# Side-chain preferences of a nanobody against a flavin-dependent oxidoreductase

The target is an LLM class flavin-dependent oxidoreductase from Actinomycetes. Its site consists of helices and adjoining loops, where glutamates lie among small and nonpolar residues. The binder is a 113-residue nanobody, numbered sequentially along its chain rather than by an antibody scheme. All structures, and all gains, losses and ties in binding, are computed rather than measured.

Target sequence: MPPVQVGLGVLRPRMAELAGELADVAITWLTPAAYLRDTVVPALRAGADKAGRAVPRVVVIVPVALTGTGREATELALASNAGHMQLPHYADMLGRSGIDVDMKADPEASGKALVGGDAFLFGDADELRGKFEAFTAAGVDEIVLNVTGVAMTEGPAAALRELETLLRLVDAA

Starting nanobody: DVQLVESGGGLVQPGGSLRLSCAASESISKFFFMAWYRQGPGEQRELVAVIARKGYPNYADSVKGRFTISRDNAKNMVYLLMSNLRPEDTAVYYCNRLYYGPWGQGTQVTVSS

Each variant is made from and compared with the parent sequence, the best design up to that point. Edited residues always belong to the binder.

## Contacts around target E75 and T153

The first variant combines F32→Y and F33→Y in CDR1 with Y99→D in CDR3. F32 rests against target E72, T74, E75, L78 and E108; F33 against E75, A79 and T153; and Y99 against A82, Q86 and M103. The sequence containing these edits is predicted to bind far more loosely, and it cannot be placed reliably. Adding a carboxylate near an acidic surface may be costly, but no edit is isolated.

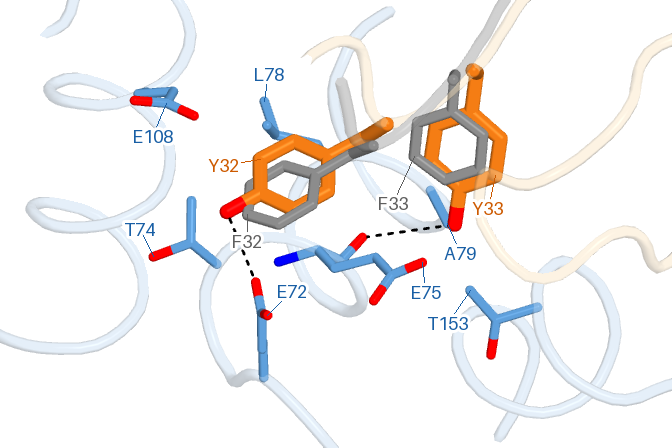
F32→Y and F33→Y, with old side chains gray and new ones orange, beside target residues in blue, including E72, E75 and T153. Dashes in these pictures mark polar contacts in a single prediction; the description keeps to bonds found in a majority of the models.

Y56→M replaces a CDR2 ring that lies along target T153, E154 and G155. The takeaway is that predicted binding deteriorates sharply. No dependable pose emerges, perhaps because a flexible chain cannot cover this stretch as a flat ring does.

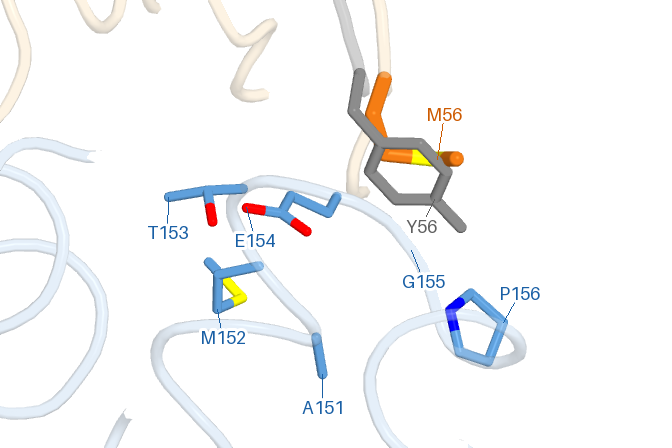
Y56→M beside target T153, E154 and G155.

F32→Y alone adds a hydroxyl to the ring touching target E72, T74, E75, L78 and E108. Modelled engagement of the target persists about unchanged, and the edit is not retained. Y32 hydrogen-bonds to E72 and binder Y99 reaches target G83, but the new bond may only repay the cost of taking polar groups out of water.

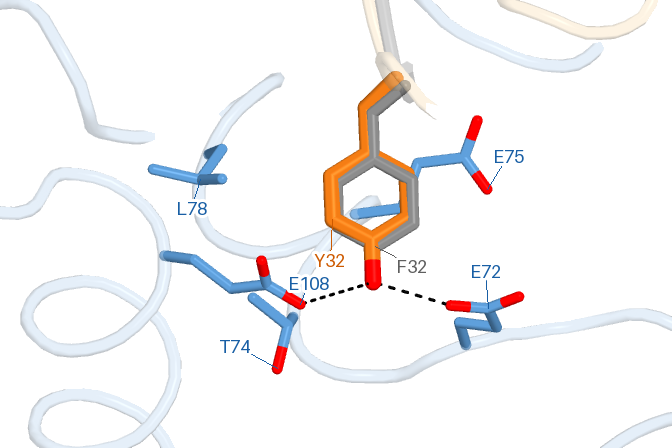
F32→Y among target E72, T74, E75, L78 and E108.

F33→M replaces the neighbouring ring, which contacts target E75, A79 and T153. With it in place, the binder is predicted to outperform the parent sequence, and the edit is carried forward. M33 keeps E75 and A79, while binder A52 now meets T153. The backbone of binder R53 gains a hydrogen bond to E75, although binder K54 loses its bond to the backbone of target G70. A slimmer side chain may let CDR2 settle more comfortably.

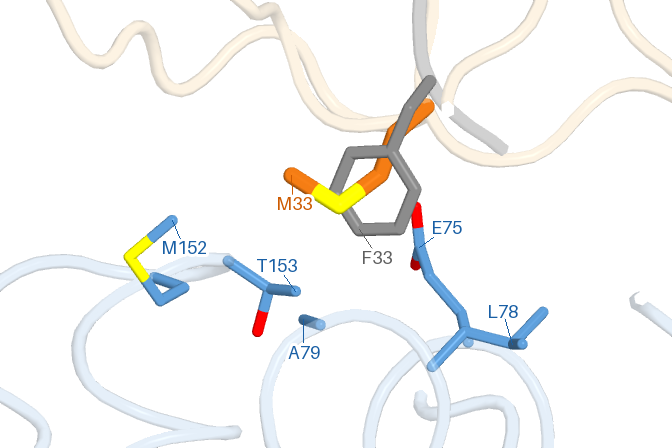
F33→M near target E75, A79 and T153.

R53→K, K54→R and Y56→F alter CDR2 together. In the parent sequence, R53 bonds through its backbone to target E75, K54 grazes T69 and G70, and Y56 covers T153 to G155. The edited sequence is predicted to bind more tightly, and all three edits are kept. K53 retains the backbone bond and forms a salt bridge with target E72, R54 leans on G70, and F56 preserves the ring contacts. Binder R97 also meets target P107. Charge pairing is a plausible contributor, though the credit cannot be divided.

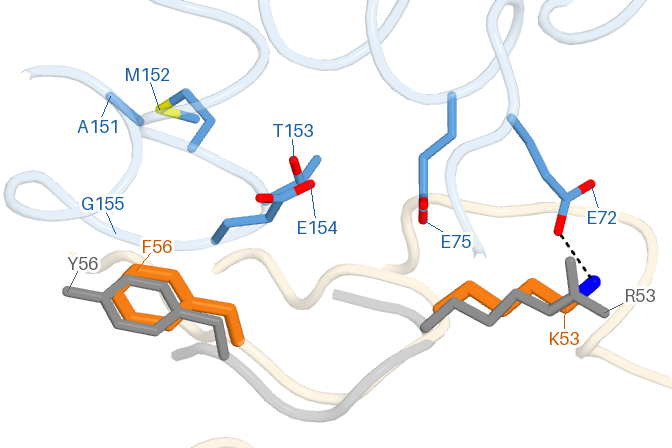
Y56→F and R53→K with target E72, E75 and T153 to G155.

F32→Y recurs in this new background, where F32 still touches target E72, T74, E75, L78 and E108. Here the takeaway is that predicted binding improves, and Y32 joins the parent sequence. It both hydrogen-bonds to E72 and lies against it, keeping T74, E75 and E108 but leaving L78. The same bond brings no gain in the starting background, so the intervening edits may position the ring to make better use of it.

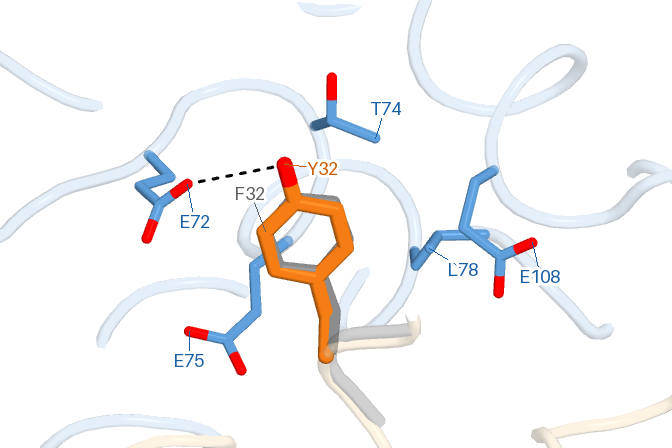
F32→Y with target E72, T74, E75, L78 and E108.

## CDR3 and the surface near target A82 and M152

The next variant carries K30→Q, R54→K and L98→W. K30, in CDR1, only brushes target E108, while R54 contacts G70 and L98, in CDR3, contacts A82. Predicted engagement of the target wanes, and the edits are dropped. Q30 remains peripheral, K54 scarcely reaches G70, and W98 lies against target A79 and M152. Binder F31, Y99 and Y100 lose target E108, Q86 and A105, respectively. The bulky indole may displace CDR3, although the other edits could share the blame.

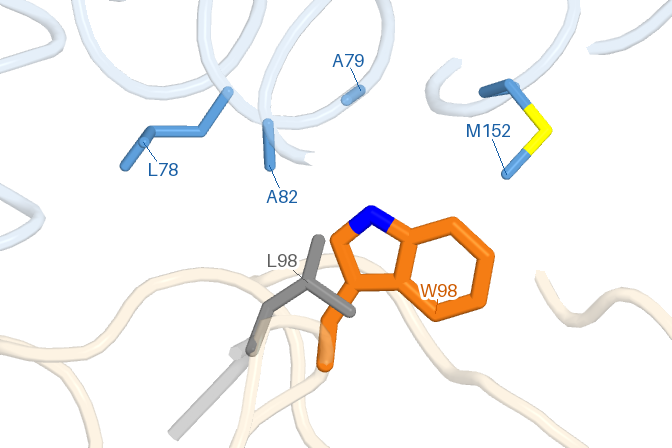
L98→W near target L78, A79, A82 and M152.

Y99→R puts a charged chain in place of the ring spanning target A82, G83, Q86 and M103. With this edit, the binder is predicted to underperform the parent sequence by a wide margin, and its placement becomes uncertain. Although the wider site is acidic, this patch is uncharged and probably offers arginine little.

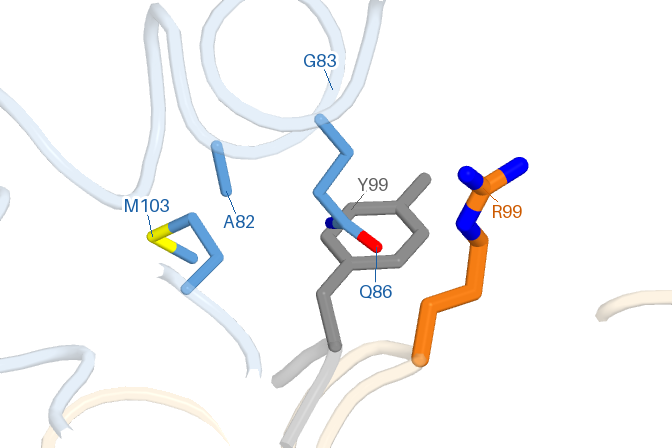
Y99→R beside target A82, G83, Q86 and M103.

V50→P changes a CDR2 residue that makes only glancing contact with target M152. The sequence containing it is expected to bind more loosely. P50 is equally marginal, yet binder Y32 loses its bond to target E72, and binder L98 and Y99 lose A82 and Q86. Proline restricts the backbone and lacks an amide hydrogen, so it may disturb the support for the binding loops.

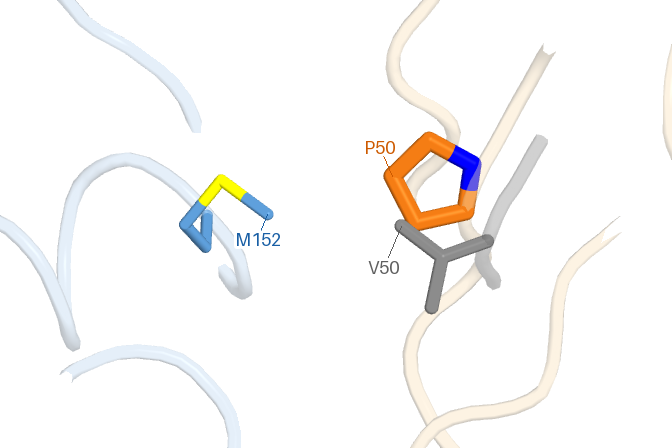
V50→P next to target M152.

## The glutamate cluster and its flanking contacts

Y32→R removes the ring that bonds to target E72 and also touches T74, E75 and E108. The takeaway is a steep deterioration in predicted binding, with no trustworthy pose. A positive charge might seem suited to these glutamates, but it apparently cannot replace the fit of an aromatic ring.

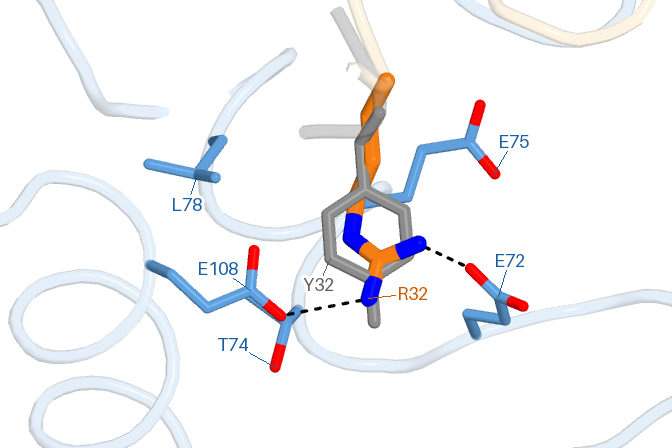
Y32→R among target E72, T74, E75, L78 and E108.

F56→M, N58→G and L98→H come together. F56 covers target T153 to G155, L98 touches A82, and N58, in CDR2, sits against M152 and hydrogen-bonds to its backbone. Computed engagement falls greatly, leaving no reliable structure. This agrees with the earlier methionine at position 56, though either companion edit could add to the loss.

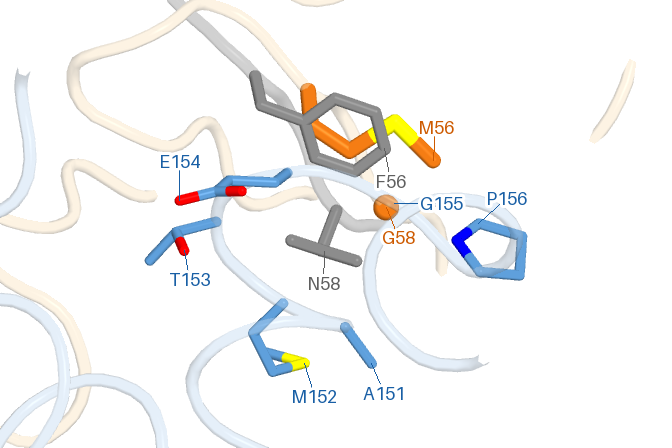
F56→M and N58→G along target A151 to P156.

Y32→L substitutes a branched aliphatic chain for the tyrosine contacting target E72, T74, E75 and E108. With leucine in place, the binder falls far short of the parent sequence in the predictions. The pose shifts: L32 touches target E75 and L76 and bonds to E75 through its backbone. Binder M33 trades E75 and A79 for T153, and binder F31 loses E108, while binder F56 reaches P156 and binder R97 forms a salt bridge with E75. A ring at position 32 appears to hold the interface in register.

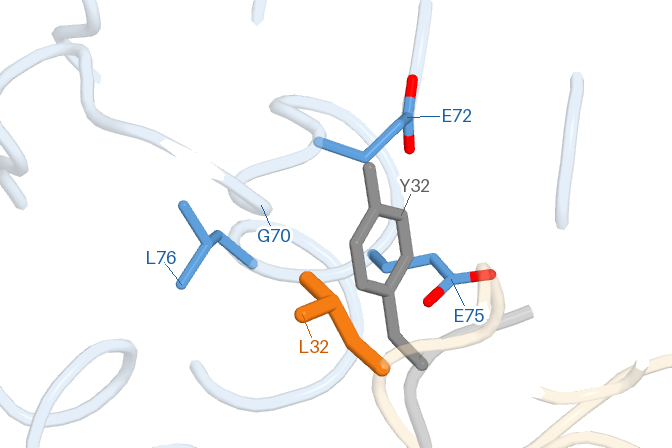
Y32→L near target G70, E72, E75 and L76, with the old binder laid onto the new pose.

Y99→S shortens the side chain covering target A82, G83, Q86 and M103. The resulting sequence is predicted to bind much more loosely. S99 retains only M103, and binder F31, M33 and Y100 lose target E108, E75 and A105, respectively. New polar links, from the binder's Y32 backbone to E108 and from its R54 to E75 and T153, do not compensate. The broad surface of tyrosine is probably what is missed.

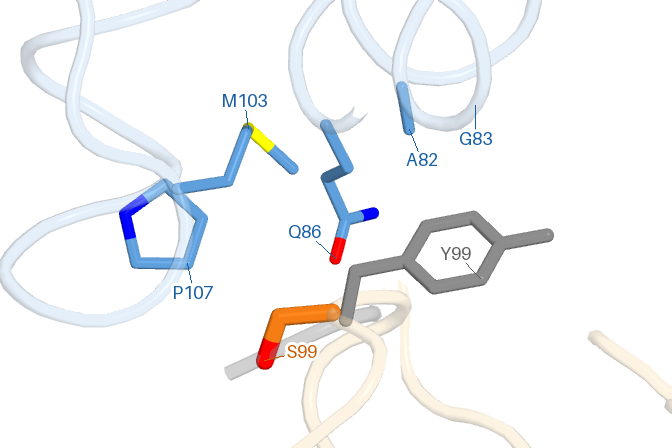
Y99→S with target A82, G83, Q86, M103 and P107.

## CDR2 along target M152 to G155

N58→Q lengthens by one methylene the amide that touches target M152 and bonds to its backbone. The takeaway is that modelled binding deteriorates severely. Q58 still touches M152 but lacks the hydrogen bond, and binder M33 loses target E75. A backbone partner has little freedom to move, so the exact reach of asparagine likely matters.

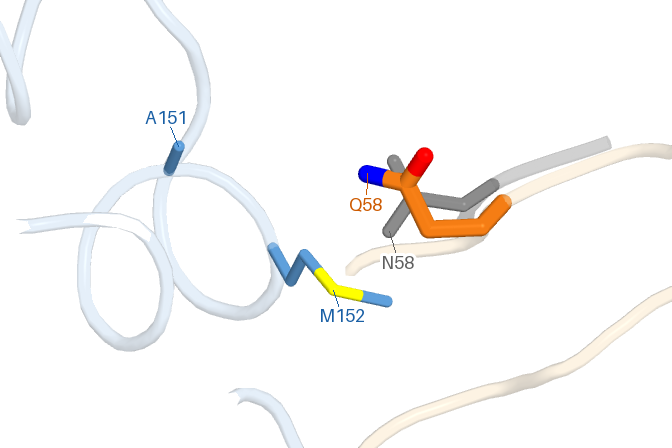
N58→Q beside target A151 and M152.

F56→Y, N58→L and Y99→F alter the ring on target T153 to G155, the amide bonded to M152, and the ring on A82, G83, Q86 and M103. Predicted engagement wanes drastically, and no pose is well supported. Because Y56 is accommodated in earlier designs, suspicion falls on leucine's inability to form a side-chain hydrogen bond, or on the missing hydroxyl at position 99.

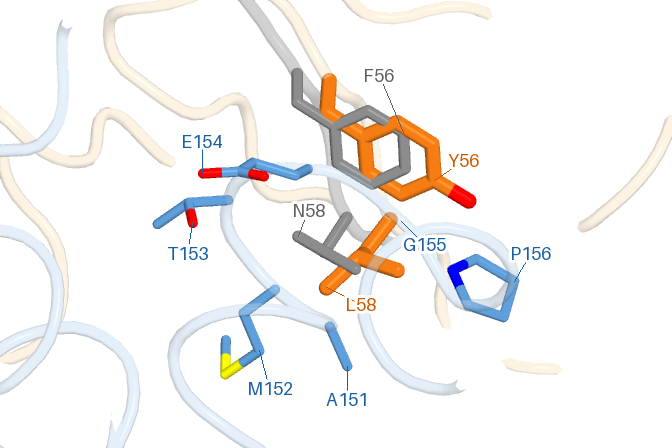
F56→Y and N58→L along target A151 to P156.

F56→I exchanges the ring over target T153, E154 and G155 for a β-branched chain. With it, the binder is computed to underperform the parent sequence heavily, and its position is unresolved. Together with the methionine result, this suggests that the surface calls for a flat aromatic face and that hydrophobicity alone is insufficient.

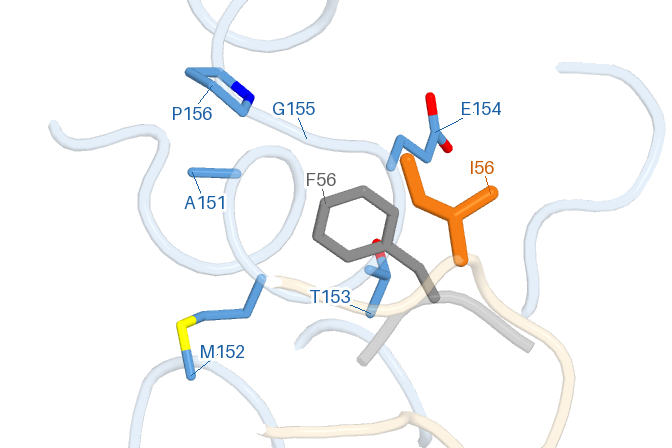
F56→I beside target T153, E154 and G155.

Another variant joins M33→A, N58→G and G101→R. M33 touches target E75 and A79, N58 bonds to M152, and G101, in CDR3, shares a backbone-to-backbone hydrogen bond with target K104. The sequence containing these edits is predicted to bind far more loosely and yields no credible pose. Two edits remove contacting atoms and the third may crowd a close backbone approach, but their effects cannot be separated.

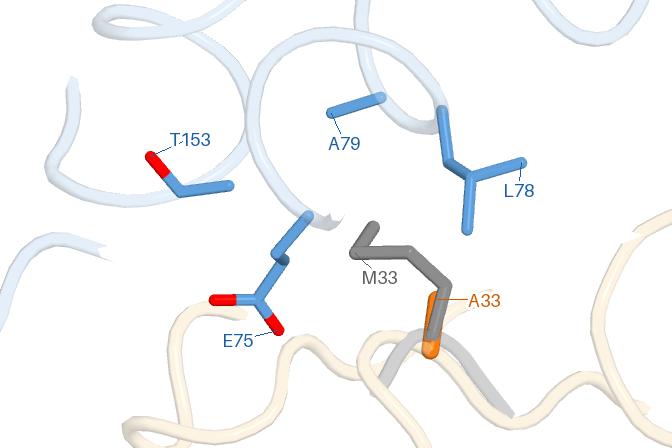
M33→A near target E75, L78, A79 and T153, with the variant laid onto the earlier design's pose.

## The assembled interface

The best design carries F32→Y, F33→M, R53→K, K54→R and Y56→F, and is predicted to bind far better than the starting nanobody.

Final nanobody: DVQLVESGGGLVQPGGSLRLSCAASESISKFYMMAWYRQGPGEQRELVAVIAKRGFPNYADSVKGRFTISRDNAKNMVYLLMSNLRPEDTAVYYCNRLYYGPWGQGTQVTVSS

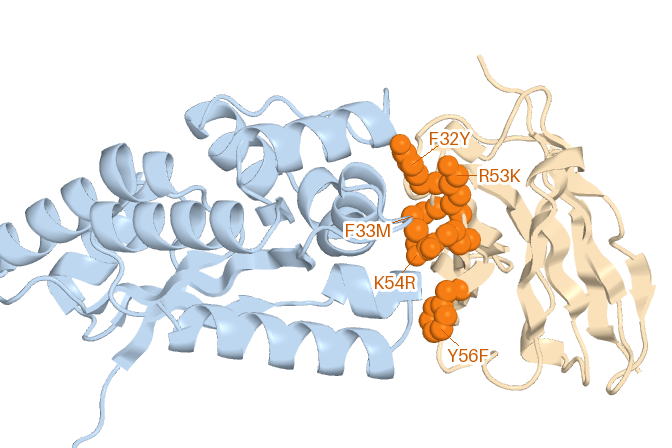
The whole final complex, with the target pale blue, the binder pale orange and side chains that differ from the start as orange spheres.

The predictions favor aromatic rings at three binder positions: tyrosine at 32, bonding to target E72; phenylalanine or tyrosine at 56, over T153 to G155; and tyrosine at 99, across A82, G83, Q86 and M103. They also favor asparagine at 58 to reach the target's M152 backbone, and methionine over phenylalanine at 33. Binder K53 and R54 suit the loop bearing target G70 and E72, though their benefit is seen only together with F56.

The models disfavor replacing the three rings with aliphatic, small or charged side chains, even arginine beside the glutamates. They also argue against a longer amide at 58, proline at 50 and, less certainly, tryptophan at 98.